Scientist: The target is bacterial Tubulin-specific chaperone A: MTISDRYREITREVRAFVTGLGEGEEGAENRRFREAGKALATLDELREAVGDIPRIKLESSLTPVLLKAHQKLDQARLLFEEAGEEDRAAKAWELEQKIYRLLNDL

The starting nanobody is: EVQLVESGGGLVQPGRSLTLSCAASGFTVNYSLMGWYRQAPGKQRELVAAIIRSSSTYADSVKGRFTISRDNAKNSIYLQMNSLRPEDTALYYCARMEYGYGTLGYVVWGQGTQVTVSS

Predicted starting complex, target first:
């Protein structure tokens, strides 16, 4: 898989996580859901353009976005833990690890 | 083999500064995803800052006050902590973050260095 394909796959997984938090609920009103949504929003800014980024610019373009998404997911993880939502915290941690794996491969 | 040794913690008054150091051995920090975590009593470990290559990120609570840096020649990372507050009191850990063997990520931790911010 190309780097852009892996980026899009991570973005899809984060989107699935965020949409699973509560479509039609007060999800956007809860901080833990909002922080997870910020991770998705950050990744989505490049999802459509990532295939057009020249190979030589991929690391410099993706690294700041991936690190920011990781930070937002870690904030969400802590909030899920404080709320007693252990399965959601574990999923956020899993997504953080996938982001780290892509960062190591850039 | 792989070791992380933190130093620089201590007791300081609010508003003061400290610099934490993490000396690494058994691997090269240059291309590693490195970070600082902290754990206050009764709390979960939280990411404070992370660095890879020329990019860094910070927890919202420390942005503008803390700076992570790397010295490749000394195989070390640092955390410059300015304008310290009582809520920064915690055990601070250096971490090497990698997606390791098997299906789960792997984090290598140091022993930690205590930072206490108190009047």
């Amino acid at each position: 898989m190309t780097i852009s394909d892996r980026y899009r796959e991570i973005t899809r997984e984060v989107r699935a996580f965020v949409t699973g938090l509560g479509e039609g609920e007060e999800g956007a009103e809860n901080r833990r859901f909002r922080e997870a949504g910020k991770a998705l929003a950050t990744l989505d800014e490049l999802r459509e353009a990532v295939g057009d980024i020249p190979r030589i610019k991929l690391e410099s373009s993706l690294t700041p976005v991936l690190l920011k998404a990781h930070q937002k997911l870690d904030q969400a993880r802590l909030l899920f833990e404080e709320a007693g939502e252990e399965d959601r915290a574990a999923k956020a941690w899993e997504l953080e690890q996938k982001i780290y794996r892509l960062l190591n491969d850039l | 083999e792989v070791q992380l040794v933190e130093s620089g913690g201590g007791l300081v008054q609010p508003g003061r500064s400290l610099t934490l150091s993490c000396a690494a051995s058994g691997f090269t920090v240059n291309y590693s995803l490195m970070g600082w975590y902290r754990q206050a009593p009764g709390k979960q470990r939280e990411l404070v800052a992370a660095i890879i290559r020329s990019s860094s990120t910070y927890a919202d609570s420390v942005k503008g006050r803390f700076t992570i840096s790397r010295d490749n020649a000394k195989n070390s990372i640092y955390l410059q902590m300015n304008s310290l507050r009582p809520e920064d009191t915690a055990l601070y850990y250096c971490a090497r973050m990698e997606y390791g063997y098997g299906t789960l990520g792997y984090v290598v931790w140091g022993q930690g260095t205590q930072v206490t911010v108190s009047s």

All structures here are predicted, and each binding outcome is computed from their interfaces rather than measured.

With each chain numbered sequentially, the first trial is E98Y in the binder's CDR3. How does it fare?

Colleague: It ranks about level with the starting design, which stays. Binder Glu98 only grazes target Gln97, and tyrosine finds no consistent partner, so this side chain seems to contribute little.

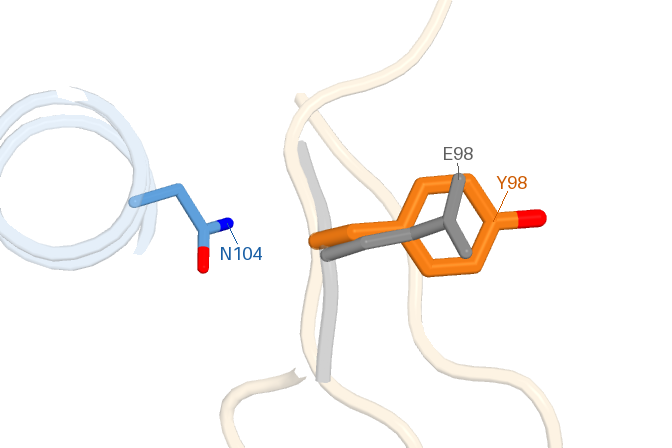
E98Y is shown near target Asn104, with the old side chain gray, the new one orange and target residues blue. The close-ups each come from a single predicted structure, whose polar contacts are dashed; a bond that most other predictions lack is treated as absent in the text.

Scientist: What about S55E, in CDR2?

Colleague: Predicted binding is essentially unchanged. Binder Ser55 rests against target Thr63, and the longer glutamate also reaches Pro64. Elsewhere, binder Tyr37 gains a hydrogen bond to target Tyr100, but the additions bring no clear benefit, and serine stays.

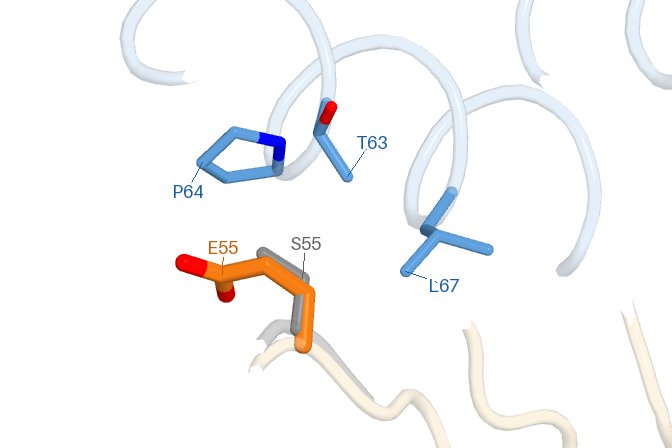
S55E is shown with target Thr63, Pro64 and Leu67.

Scientist: How does E98F compare?

Colleague: It scores about the same as the start and is set aside. A faint contact with target Gln97 gives way to one with Asn104, and binder Tyr37 again bonds to target Tyr100. Neither aromatic ring at position 98 finds much to hold.

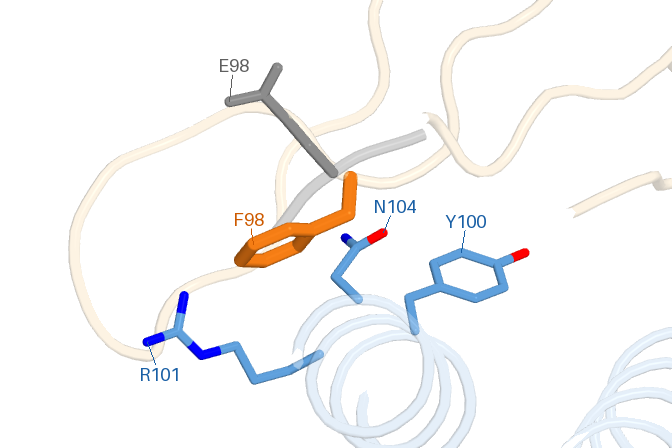
E98F is shown with target Tyr100, Arg101 and Asn104.

Scientist: And I52H, in CDR2?

Colleague: There is no clear predicted gain or loss, so isoleucine stays. Binder Ile52 lies against target Leu67 and Leu103, while histidine touches Thr63 and Leu67. Binder Arg53 loses its hydrogen bond to target Thr63, apparently at little net cost.

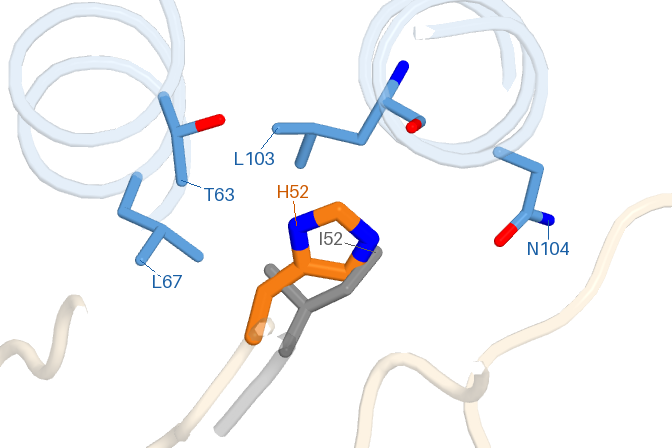
I52H is shown with target Thr63, Leu67, Leu103 and Asn104.

Scientist: What happens next door with R53Q?

Colleague: It is predicted to bind far worse. Binder Arg53 forms a salt bridge with target Glu59 and hydrogen bonds to Thr63 and the Leu103 backbone. The variant cannot be placed reliably, so its contacts are unknown, but a shorter, neutral glutamine probably cannot sustain that network.

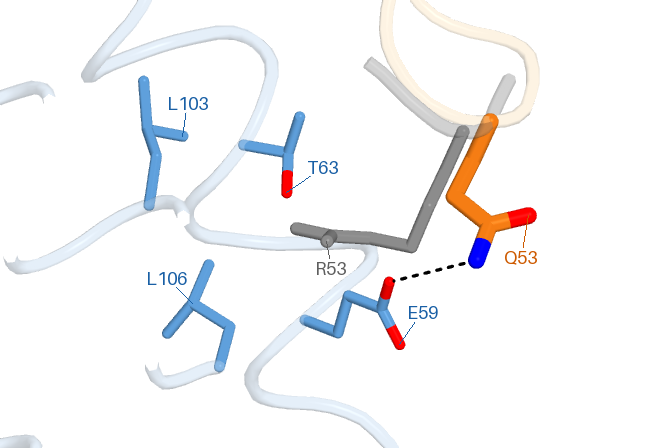
R53Q is shown with target Glu59, Thr63, Leu103 and Leu106.

Scientist: What does I52S do?

Colleague: It is predicted to impair binding, and its position on the target is uncertain. Small, polar serine probably cannot cover target Leu67 and Leu103 as isoleucine does. Since histidine is tolerated, bulk may matter more than strict hydrophobicity.

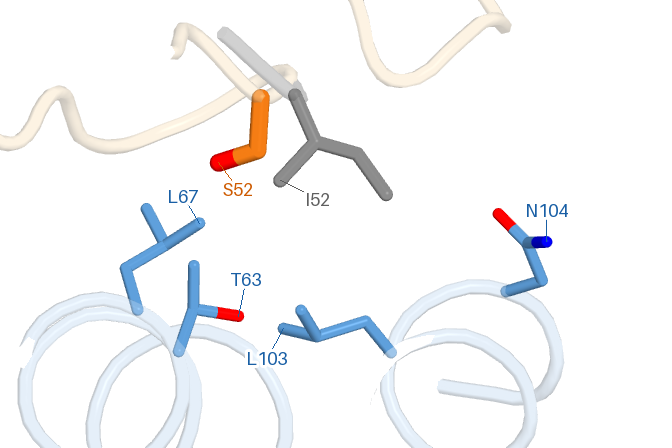
I52S is shown with target Thr63, Leu67, Leu103 and Asn104.

Scientist: How about Y58T, also in CDR2?

Colleague: It roughly ties with the start, which is still the best design so far. Tyrosine and threonine both just brush target Gln71, suggesting that the ring is dispensable.

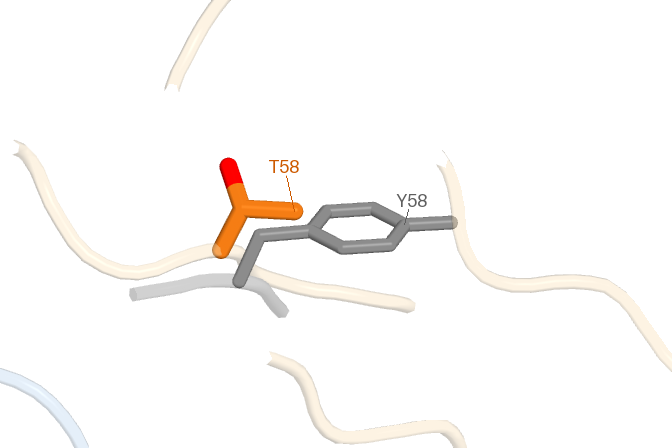
Y58T is shown with no target residue near enough to draw.

Scientist: What comes of Y99L, in CDR3?

Colleague: It brings a large predicted gain and becomes the best design so far. Binder Tyr99 leans on target Arg101, whereas leucine nestles against Tyr100, Arg101 and Asn104. The compact, branched side chain may fit this helix better and let the whole nanobody settle. Consistent with that, its framework gains contacts: Tyr37 meets target Leu78, Gln44 hydrogen bonds to that leucine's backbone, and Asp60 forms a salt bridge with target Lys38.

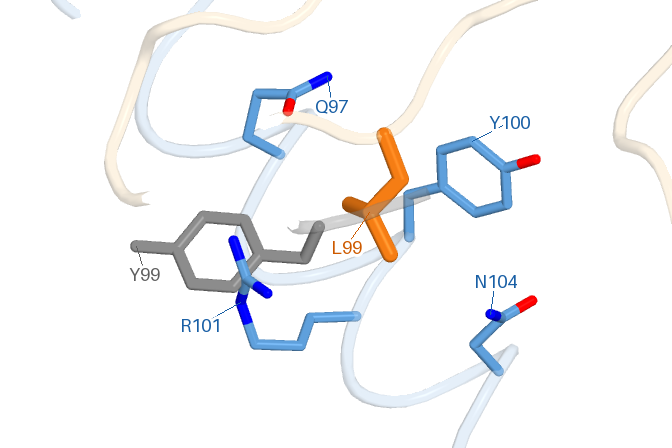
Y99L is shown with target Gln97, Tyr100, Arg101 and Asn104.

Scientist: With Leu99 carried forward, what does G100K do?

Colleague: It ranks worse, so glycine stays. The backbone of binder Gly100 hydrogen bonds to target Gln97 and Arg101, while lysine keeps no stable contact. Binder Thr103 also loses its backbone bond to target Trp93 and its contact with Glu94. Glycine may allow a loop shape that lysine disfavors.

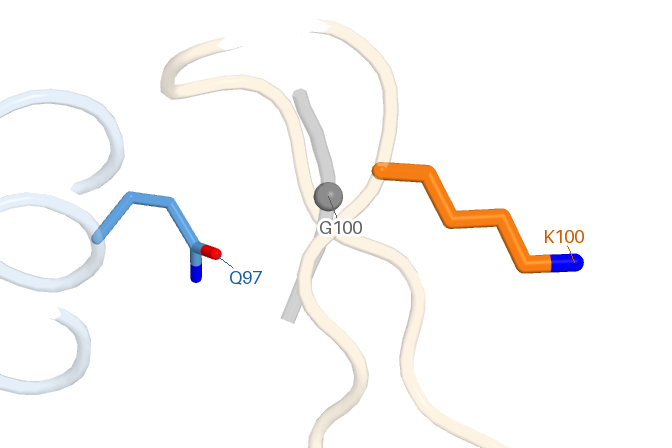
G100K is shown with target Gln97.

Scientist: And S56I, back in CDR2?

Colleague: That scores far below the best design so far. Both serine and isoleucine only skim target Leu67, so the contacts do not explain the drop.

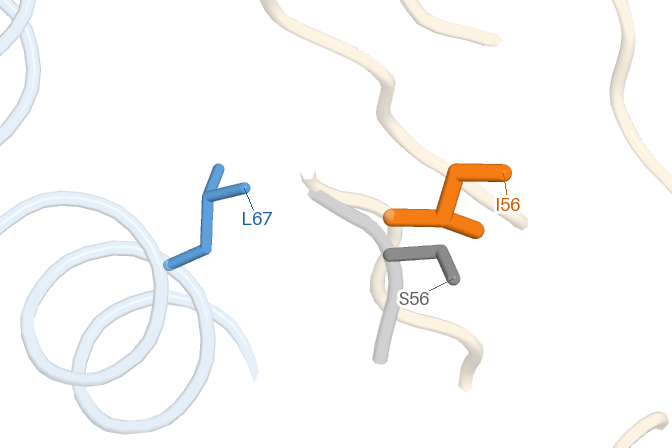
S56I is shown with target Leu67.

Scientist: Where does Y58W land?

Colleague: It is a predicted loss. Tryptophan, like tyrosine, hardly reaches target Gln71. Binder Gln44 loses its bond to the target Leu78 backbone, although a potentially repulsive approach of binder Lys63 to target Lys68 also disappears. With threonine tolerated in the starting design, the trouble may be extra bulk shifting the framework.

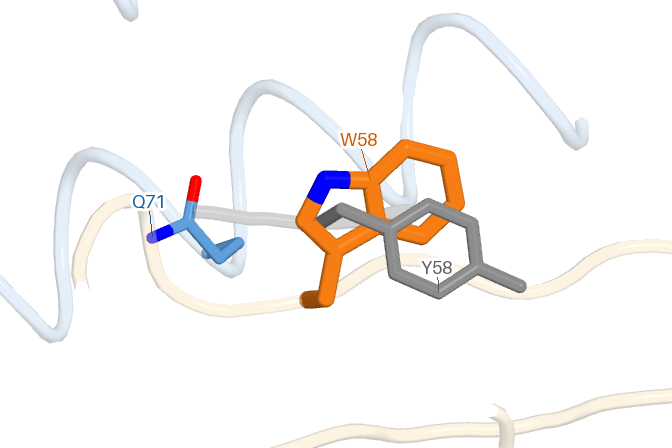
Y58W is shown with target Gln71.

Scientist: What is the result of G105T, in CDR3?

Colleague: The variant is predicted to bind worse. Binder Gly105 lightly touches target Trp93 and Gln97, and threonine presses more closely on Gln97. However, backbone hydrogen bonds vanish between binder Gly100 and target Gln97, and between binder Thr103 and target Trp93. One like-charge pairing also replaces another, as binder Lys63 leaves target Lys68 and binder Asp60 nears target Glu35. The added side chain probably disturbs how the loop sits.

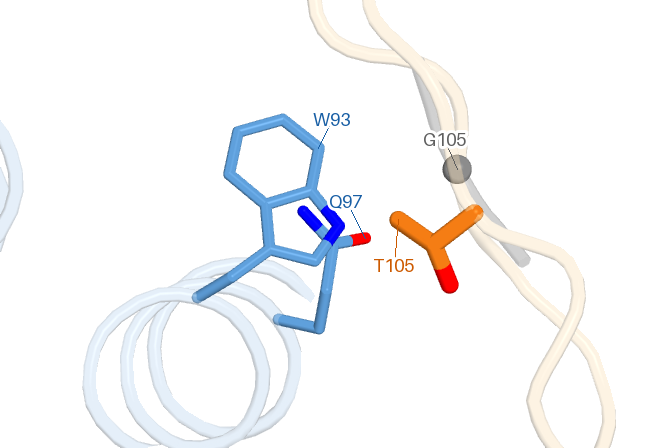
G105T is shown with target Trp93 and Gln97.

Scientist: How does the neighboring mutation Y106K fare?

Colleague: It is predicted to improve binding, and joins Leu99 in the best design so far. Tyrosine and lysine each make only glancing contact with target Trp93, so the contacts leave the reason open.

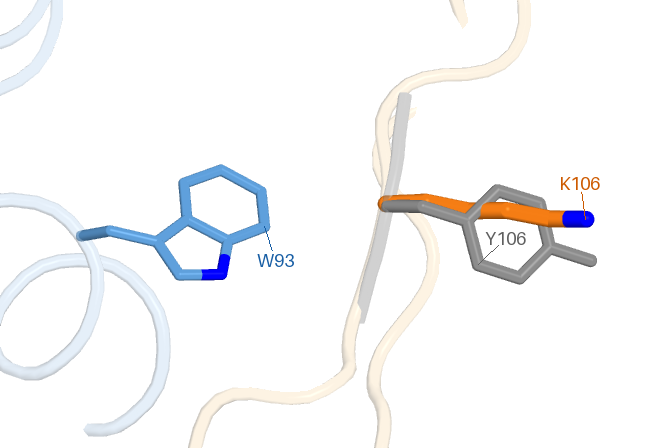
Y106K is shown with target Trp93.

Scientist: What about Y31S in CDR1 together with M97F in CDR3?

Colleague: The pair ranks better, and both mutations are kept. Binder position 31 stays at the fringe of target Asn104. Binder Phe97 preserves methionine's contacts with target Trp93 and Tyr100, including the backbone hydrogen bond to Tyr100, and adds His70 and Asp74. A broad ring plausibly fills this aromatic-rich patch more fully, but neither mutation appears alone, so the credit cannot be assigned.

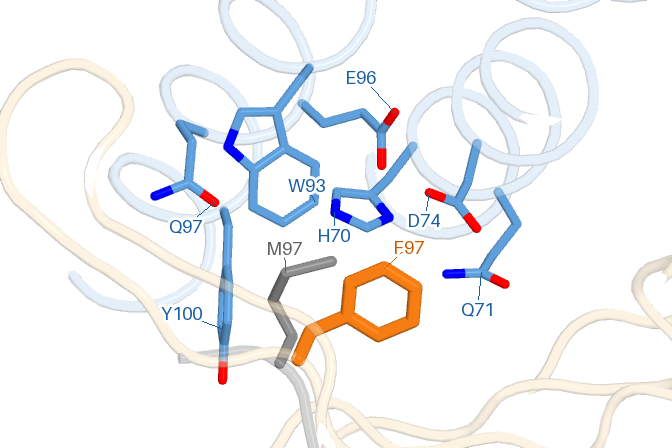
M97F is shown with nearby target residues, including His70, Asp74, Trp93 and Tyr100.

Scientist: What about I52T together with S56P, both in CDR2?

Colleague: They bring a large predicted loss and are dropped. Beforehand, binder Ile52 covers target Leu67 and Leu103, and binder Ser56 grazes Leu67. Afterward, there is no trustworthy placement to inspect. Threonine may offer too little bulk, and proline may constrain the backbone, so either or both could be responsible.

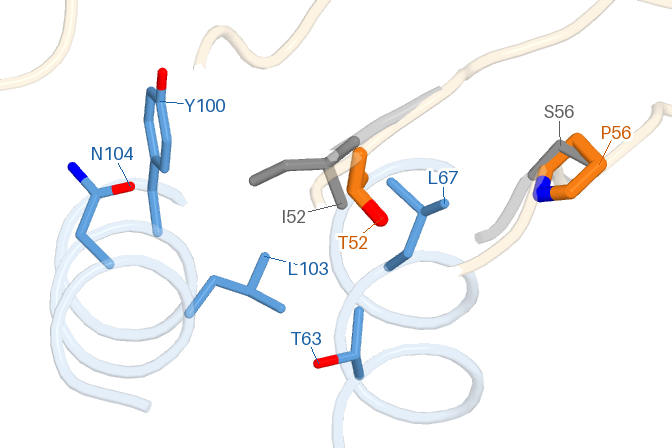
I52T and S56P are laid onto the earlier design's pose, with target Thr63, Leu67, Tyr100, Leu103 and Asn104.

Scientist: And K106L, in CDR3?

Colleague: It scores on a par with the best design so far, so lysine stays. Leucine likewise just brushes target Trp93, while binder Gly105 gains a backbone hydrogen bond to target Gln97. This suggests that the predicted gain from Y106K owes more to removing tyrosine than to adding charge.

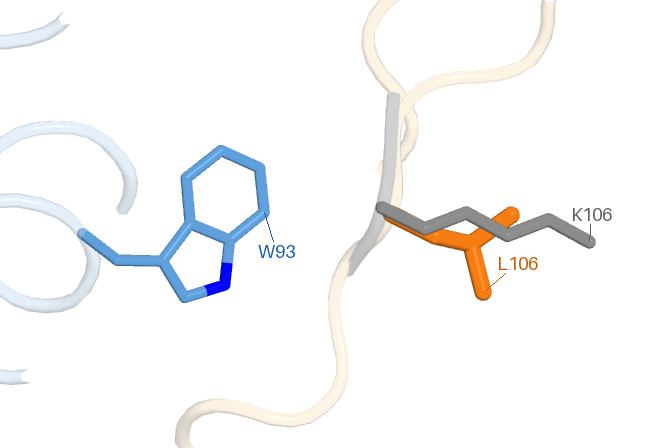
K106L is shown with target Trp93.

Scientist: Which design ranks best overall?

Colleague: The one carrying Y31S, M97F, Y99L and Y106K, which has a confidently modelled interface and is predicted to bind far better than the start: EVQLVESGGGLVQPGRSLTLSCAASGFTVNSSLMGWYRQAPGKQRELVAAIIRSSSTYADSVKGRFTISRDNAKNSIYLQMNSLRPEDTALYYCARFELGYGTLGKVVWGQGTQVTVSS

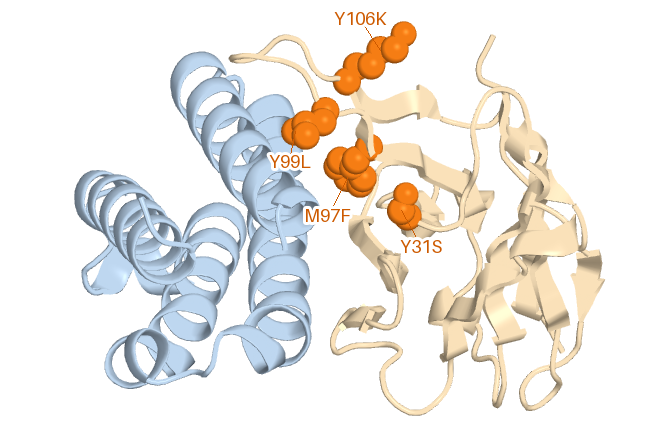
The whole final complex is shown with the target pale blue, the binder pale orange and side chains that differ from the start as orange spheres.

Scientist: So what does this target want from a binder?

Colleague: The predictions favor a CDR3 that fits hydrophobic side chains against the target's helices. Binder Leu99, beside target Tyr100 and Arg101, has the clearest support. Binder Phe97 sits among target His70, Trp93 and Tyr100, though its evidence is shared with binder Ser31. Glycines at binder positions 100 and 105 appear to preserve the loop's backbone hydrogen bonds, and position 106 favors lysine or leucine over tyrosine.

In CDR2, they favor a bulky residue such as Ile52 against target Leu67, and the long, positive Arg53 opposite target Glu59. The framework adds modelled polar contacts at positions no trial mutates: binder Tyr37 with target Gln71 and Asp74, binder Glu46 with target Arg31, and binder Asp60 with target Lys38.

In the binder, the predictions disfavor serine at 52, glutamine at 53, isoleucine at 56, tryptophan at 58, lysine at 100, threonine at 105, and Thr52 combined with Pro56. Positions 56, 58 and 105 scarcely meet the target, so sparse contact does not mean that a residue can be changed freely.